Side chains at the interface between a minibinder and a Nevskia OmpH protein

Our target is an OmpH family outer membrane protein from Nevskia. The site runs along its helices, where charged and polar side chains mingle with nonpolar ones.

The target sequence is: MIQPRILAAIATCATLALFAAPTTAQAQSKVAAVRFDDAVRASPQYKQADAKMTSEFSKRKTDLETSSKQFEADVEKFKRDRVTISPDAQAKTEKDLAARQVDLTQAGRKFQEDAQTRQRELTNDVVGKVRDAVVAVAKEKGYDMVIADPVYATTTLDITDDVVKKLGGTGAGAPGK

We start from this 77-residue minibinder: SDELLEELKEIVKEFEDQIDDETLKILKEIIELAEKGDYEKAKEVLKKHKKEFDKDENGFVMFIIIIAIIIVLFAYS

Co-folded model of the target and the binder:
Amino acid sequence: MIQPRILAAIATCATLALFAAPTTAQAQSKVAAVRFDDAVRASPQYKQADAKMTSEFSKRKTDLETSSKQFEADVEKFKRDRVTISPDAQAKTEKDLAARQVDLTQAGRKFQEDAQTRQRELTNDVVGKVRDAVVAVAKEKGYDMVIADPVYATTTLDITDDVVKKLGGTGAGAPGK
Amino acid sequence: SDELLEELKEIVKEFEDQIDDETLKILKEIIELAEKGDYEKAKEVLKKHKKEFDKDENGFVMFIIIIAIIIVLFAYS
């Protein structure tokens, strides 16, 4: 004979056991990885920035190359002519070549400083656009977080190609390229 | 003398992530030769590897670095 209270106690324990079972509602944070530097370099905007550098500095680059080649040629000519020209002409030429060397060095350093500054400005603009594309891709795909340039991520987490395509590119390719 | 060389090293370090590994190795060799005072050897290495430096994939950054190398090598010739 089974008592009604014993059956109720067994049913109550089974109900509590089911209620007490851990319900793992896995509200997992969905995380992506982006190879941010690869995305920047693969972007059409980066190629446009490189073309803009070339366009803005084309004349100064050519003038520096021409001046450097002419200076090199004039130094070699002086080495050949030195023993056959007067002492006064030798001293004048040495002074002129020394002054031109200083001027070329200064022009080269100024070009380099200006080009570095401009490259940083244009790169920063591209970085901003790539960051915006990362956010847009993350929202479209339902990611909660994106880690930039991780030491390691599986390819299933990697959204780099999606980011490059969002920017109008064809993709970044495999990691390490 | 050492100021120009240190500036070259800083520039190479700034842009090293934008340069392929083969080209970067050659640049480090040029810097090592310049540190030893072997400027004529450094010039020869620069001329020998012109094709590696002229690759389109290096972009305008490579020209910035080449000008810096030329400045160092001319200043100390």

The binder meets the site with its first and fourth helices. Every structure and binding effect here comes from computation rather than measurement. We compare each variant with the best design so far, which we call the reference.

We begin with Asp17→Ser + Phe60→Ile. The binder's Asp17 makes a backbone hydrogen bond to target Arg41 and lies near the like charge of target Asp37. Phe60, on the fourth helix, rests against target Met53, Thr54 and Phe57. Predicted affinity falls, and no reliable bound arrangement emerges. Either change could be responsible.

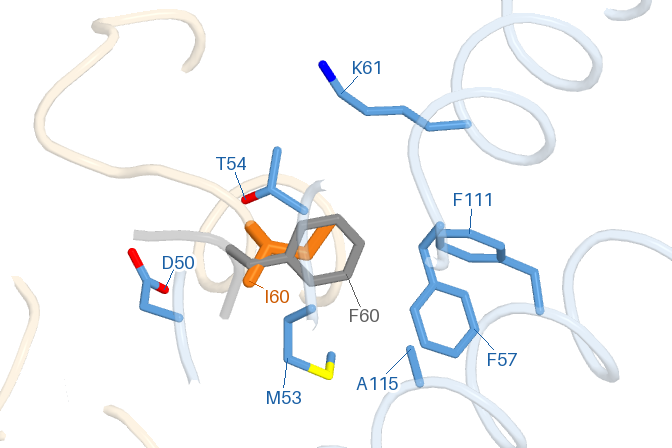
Phe60→Ile near target Met53, Thr54 and Phe57, with the old side chain gray, the new one orange and target residues blue. Each close-up shows one of several predicted models, with close polar atoms joined by dashes; the text follows the consensus of the predictions, so the two can differ.

Next is Gly59→Asn + Phe63→Gln. Gly59, in a binder loop, only grazes target Asp50, while Phe63, on the fourth helix, lies against target Lys61 and Phe111. This variant is a poorer predicted binder, and its placement is uncertain. Losing the ring may cost nonpolar packing, or the loop may need glycine's flexibility.

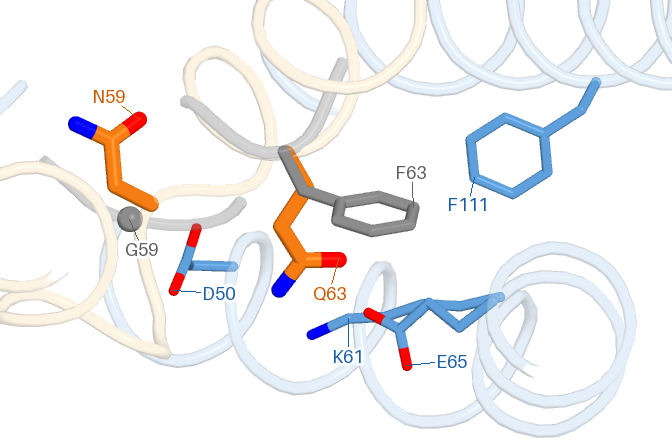
Gly59→Asn + Phe63→Gln, overlaid on the reference pose, near target Asp50, Lys61 and Phe111.

Now consider Ile11→Leu + Phe60→Leu. Ile11, on the first helix, touches target Gln112 and Gln116, and Phe60 covers the patch around target Met53. The pair is predicted to diminish binding. Both positions remain hydrophobic, so shape may matter, but there is no dependable model of the complex to inspect.

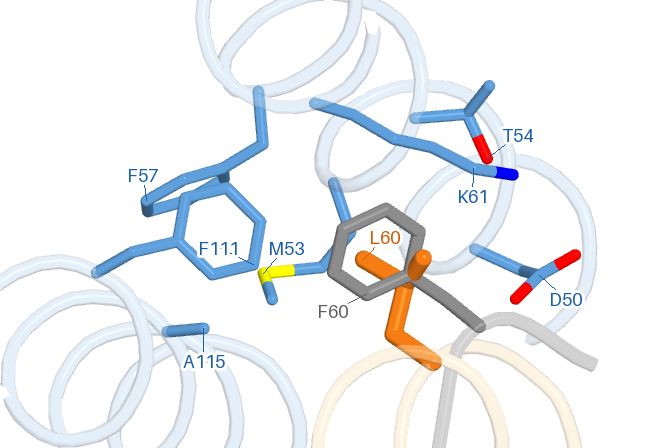
Phe60→Leu among target Met53, Thr54 and Phe57.

Farther along the fourth helix comes Ile71→Tyr + Phe74→Met. The binder's Ile71 contacts target Gly108 and Arg109, and its Phe74 contacts target Glu72. Predicted affinity is about the same, so the reference stays. The binder sits differently, with Tyr71 against target Phe71, Ala98 and Gln101, and Met74 against target Val75. One set of contacts may simply compensate for the other.

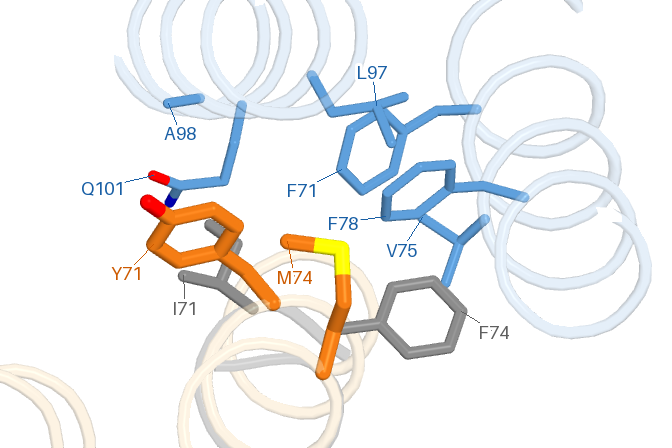
Ile71→Tyr + Phe74→Met, with the old binder overlaid on the new pose, near target Phe71, Val75 and Gln101.

What about Phe60→Ile alone? The original residue has a backbone hydrogen bond to target Asp50 as well as its contacts with Met53, Thr54 and Phe57. The change is predicted to be harmful, leaving no well-defined complex. A shorter, branched side chain probably cannot cover this patch as a broad ring does.

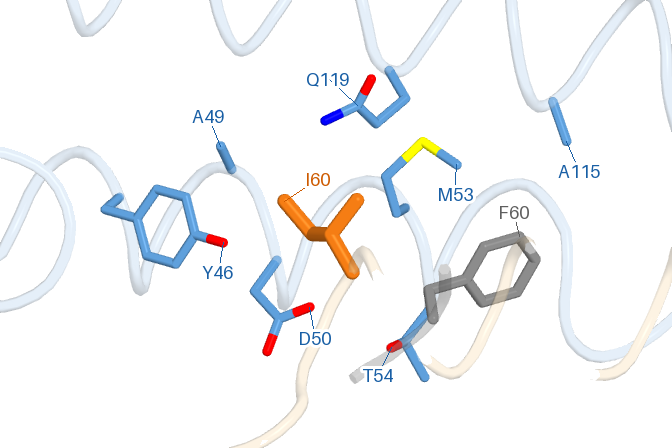
Phe60→Ile beside target Asp50, Met53 and Thr54.

We turn to Asp17→Glu + Tyr76→Asn. Asp17, on the first helix, is the neighbor of target Asp37 and Arg41, while Tyr76, on the fourth, has no consistent target contact. Predicted affinity rises, and both changes enter the reference. Glu17 keeps the backbone bond to Arg41 without the close approach to Asp37, and Asn76 finds no regular partner. Reduced repulsion is plausible, though we cannot separate the two changes.

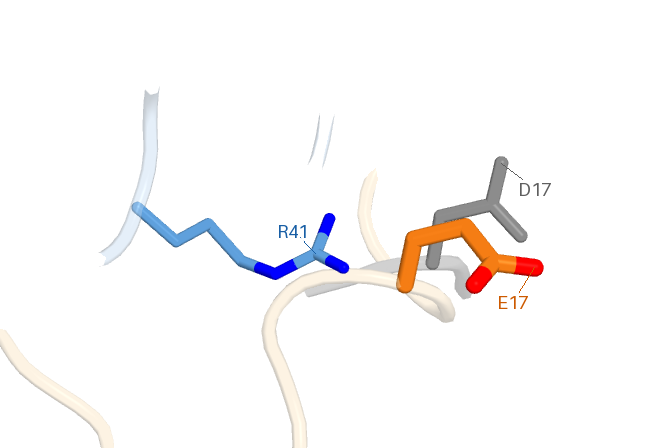
Asp17→Glu beside target Arg41.

On this reference we make Phe63→Lys, replacing the ring that lies against target Lys61 and Phe111. Predicted affinity falls sharply, and the binder cannot be placed reliably. The ring presumably suits both the aromatic Phe111 and the hydrocarbon stem of Lys61, whereas lysine gives up that flat surface and may repel the target's positive charge.

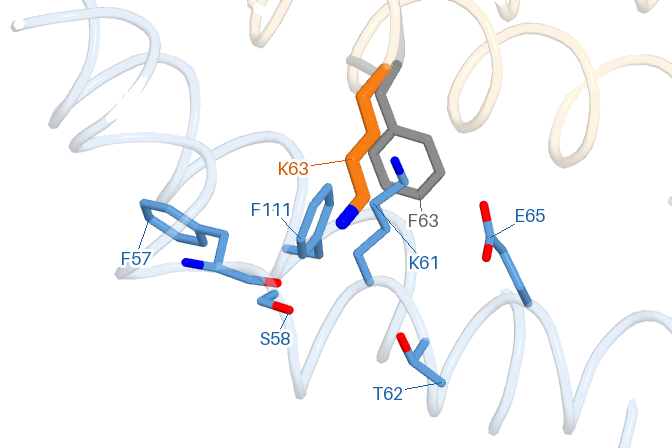
Phe63→Lys, overlaid on the reference pose, near target Phe57, Lys61 and Phe111.

Back on the first helix, take Glu14→Lys. The glutamate forms a hydrogen bond to target Gln116 and a salt bridge with target Arg120. This variant is a far better predicted binder and becomes the reference. The local contacts don't explain why, since Lys14 loses both interactions and sits near the like charge of Arg120. Elsewhere, binder Gln18, Phe60 and Phe63 gain packing against target Arg41, Ala115 and Thr54, respectively, while binder Ile11 leaves target Gln112. Perhaps the wider interface settles more snugly.

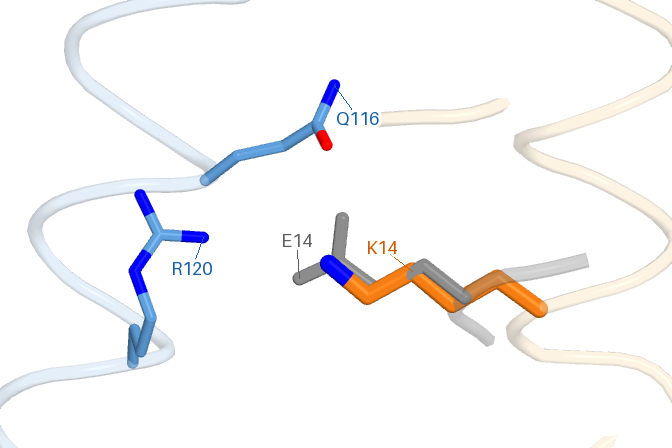
Glu14→Lys beside target Gln116 and Arg120.

Next we have Phe60→Leu + Phe74→Met. In the reference, Phe60 touches target Met53, Thr54, Phe57, Ala115 and Gln119, and Phe74 touches target Ser68, Phe71, Gln101 and Leu104. Together the changes are predicted to diminish binding greatly. Leu60 lies against target Asp50, Met53 and Gln119 but loses Thr54, Phe57 and Ala115, while Met74 meets target Phe71, Leu104 and Thr105. Reduced coverage at position 60 is a likely contributor.

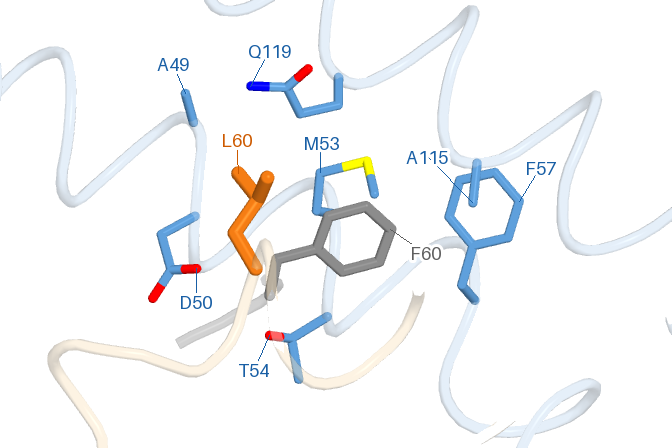
Phe60→Leu among target Asp50, Met53, Phe57 and Ala115.

Now take Asp21→Glu + Phe74→Met. Asp21, on the second helix, has no stable contact with the target, and Phe74 occupies the patch around target Phe71 and Leu104. This pair is predicted to boost binding, and we carry both changes forward. Met74 keeps a backbone hydrogen bond to target Gln101 and nestles against Phe71, Leu104 and Thr105, while Glu21 remains unengaged. Binder Lys43 gains contact with target Glu72, although binder Glu40 nears the like charge of target Glu76. Flexible methionine may fit this patch well, but it is not tested alone. Its presence here does point to Leu60 as the previous variant's problem.

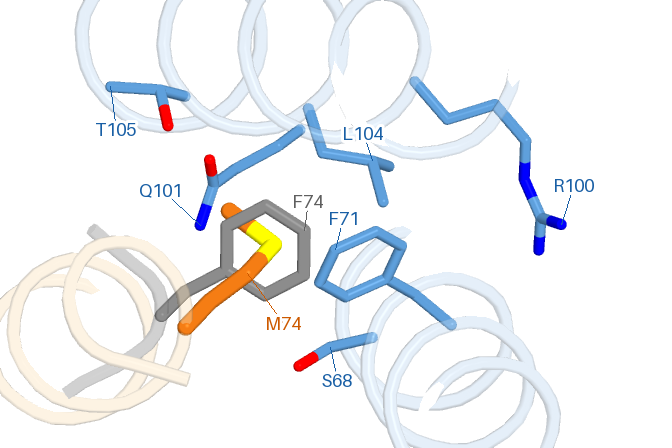
Phe74→Met among target Phe71, Gln101, Leu104 and Thr105.

With Phe60→Gln, a polar amide replaces the ring contacting target Met53, Thr54, Phe57 and Ala115. The result is a much poorer predicted binder. Gln60 keeps the backbone bond to target Asp50 but, like leucine, loses Thr54, Phe57 and Ala115. Binder Phe63 also shifts partners, and binder Ile66 leaves target Lys61. The ring seems to support its neighbors' packing as well as its own.

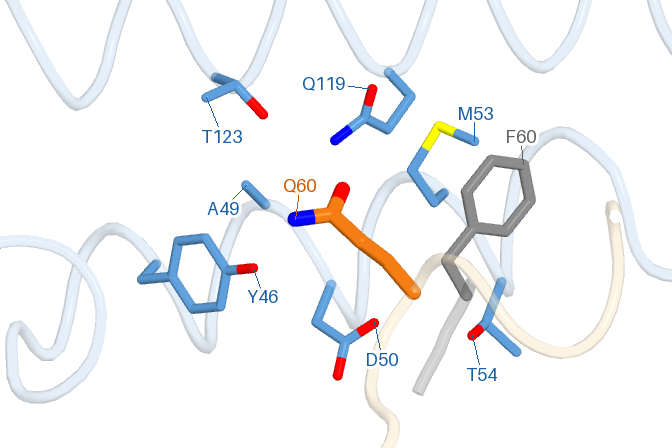
Phe60→Gln near target Asp50, Met53, Thr54 and Gln119.

Consider Ile66→Leu + Ala75→Leu, both on the fourth helix. Ile66 leans on target Lys61, and Ala75 makes a backbone hydrogen bond to target Gln101. Predicted affinity falls steeply. Leu66 only brushes Lys61, and Leu75 trades the hydrogen bond for contact with target Thr105. Binder Leu4 and Phe63 also lose target Arg109 and Phe57, respectively. Added bulk or altered branching may nudge the binder out of position.

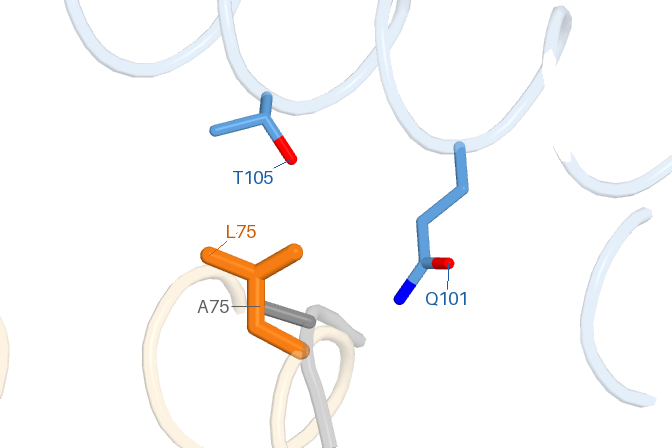
Ala75→Leu beside target Gln101 and Thr105.

On the same helix comes Ile64→Asp + Ile70→Asn. Ile64 sits against target Ala115 and Gln116, with a backbone hydrogen bond to Gln112, while Ile70 just skims target Glu65 and Ser68. The combination is predicted to be very harmful, and no trustworthy complex results. Burying a charge at position 64 is probably costly, though both new residues could also weaken the helix.

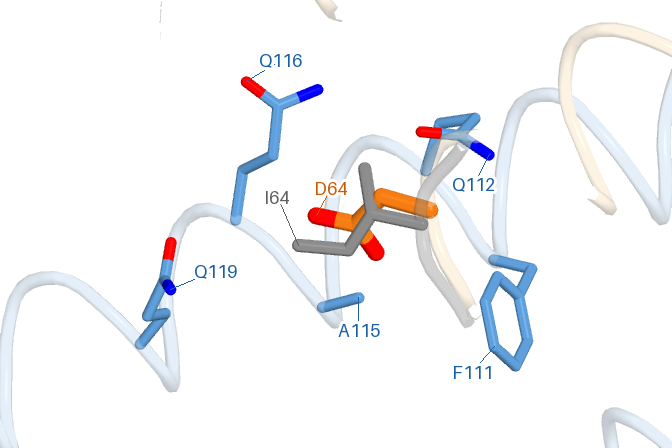
Ile64→Asp, overlaid on the reference pose, near target Gln112, Ala115 and Gln116.

Phe15→Leu takes us to the first helix, where the ring rests on target Gln119. Here predicted affinity falls a long way. Leu15 has no persistent target contact, and the binder adopts a different pose. The larger ring may be needed to reach the target and steady this helix.

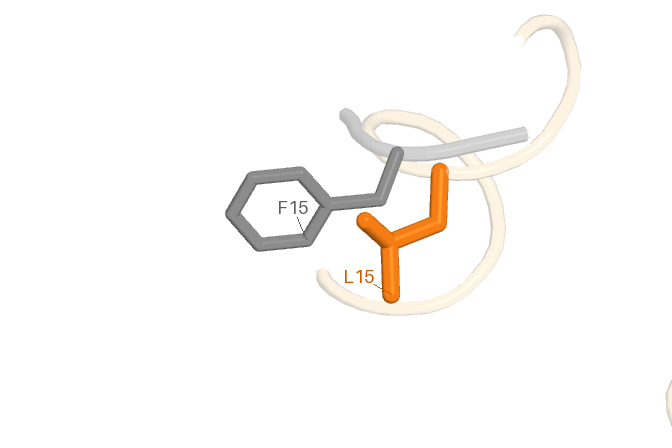
Phe15→Leu, with the old binder overlaid on the new pose and no target residue near enough to draw.

Now we pair Phe60→Leu + Phe63→Gly. Both rings contact target Thr54 and Phe57, with Phe60 also reaching Met53 and Ala115, and Phe63 reaching Ser58 and Lys61. This variant is a far poorer predicted binder, with no clear placement on the target. Removing both rings probably strips away much of the packing, and glycine may loosen the helix too.

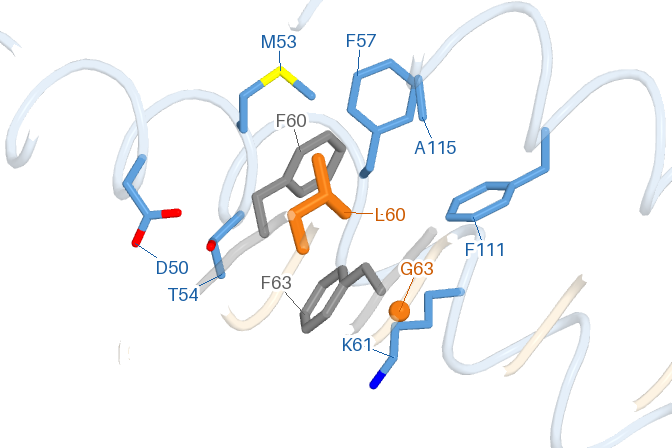
Phe60→Leu + Phe63→Gly near target Met53, Thr54, Phe57 and Lys61.

The best design overall therefore carries Glu14→Lys + Asp17→Glu + Asp21→Glu + Phe74→Met + Tyr76→Asn. It is a far better predicted binder than the start, and its interface is modelled with confidence.

Its sequence is: SDELLEELKEIVKKFEEQIDEETLKILKEIIELAEKGDYEKAKEVLKKHKKEFDKDENGFVMFIIIIAIIIVLMANS

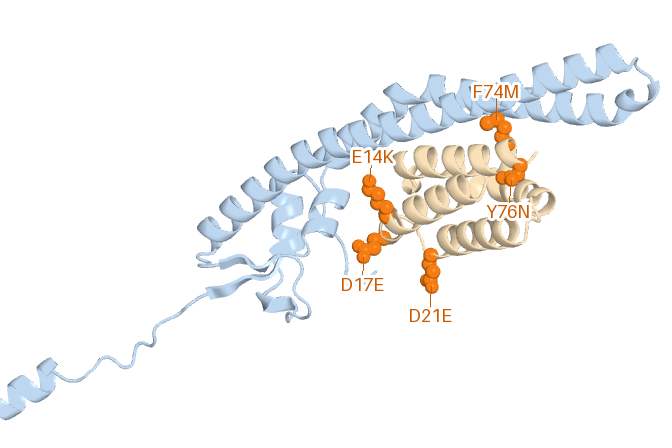
The whole final complex, with the target pale blue, the binder pale orange and side chains that differ from the start as orange spheres.

So what does this target want? The predictions favor a hydrophobic fourth helix, with aromatic Phe60 and Phe63 covering the target surface from Met53 to Lys61. Binder Ile64, Ile66, Ile67 and Ile71 extend that face, though none is tested alone. Beyond them, the favored design has flexible Met74 against target Phe71 and Leu104, and small Ala75 beside target Gln101.

On the first helix, the predictions favor the ring of Phe15 against target Gln119, and lysine over glutamate at position 14 despite the lost salt bridge. Glu17 is favored together with Asn76, as Glu21 is with Met74. Polar contacts complete the modelled interface: binder Glu3 and Glu7 pair with target Arg109, binder Gln18 with target Tyr46, and binder Lys43 with target Glu72. The predictions argue against replacing the rings at positions 15, 60 and 63 with smaller or polar side chains, against making positions 64 and 70 polar together, and against pairing leucines at 66 and 75.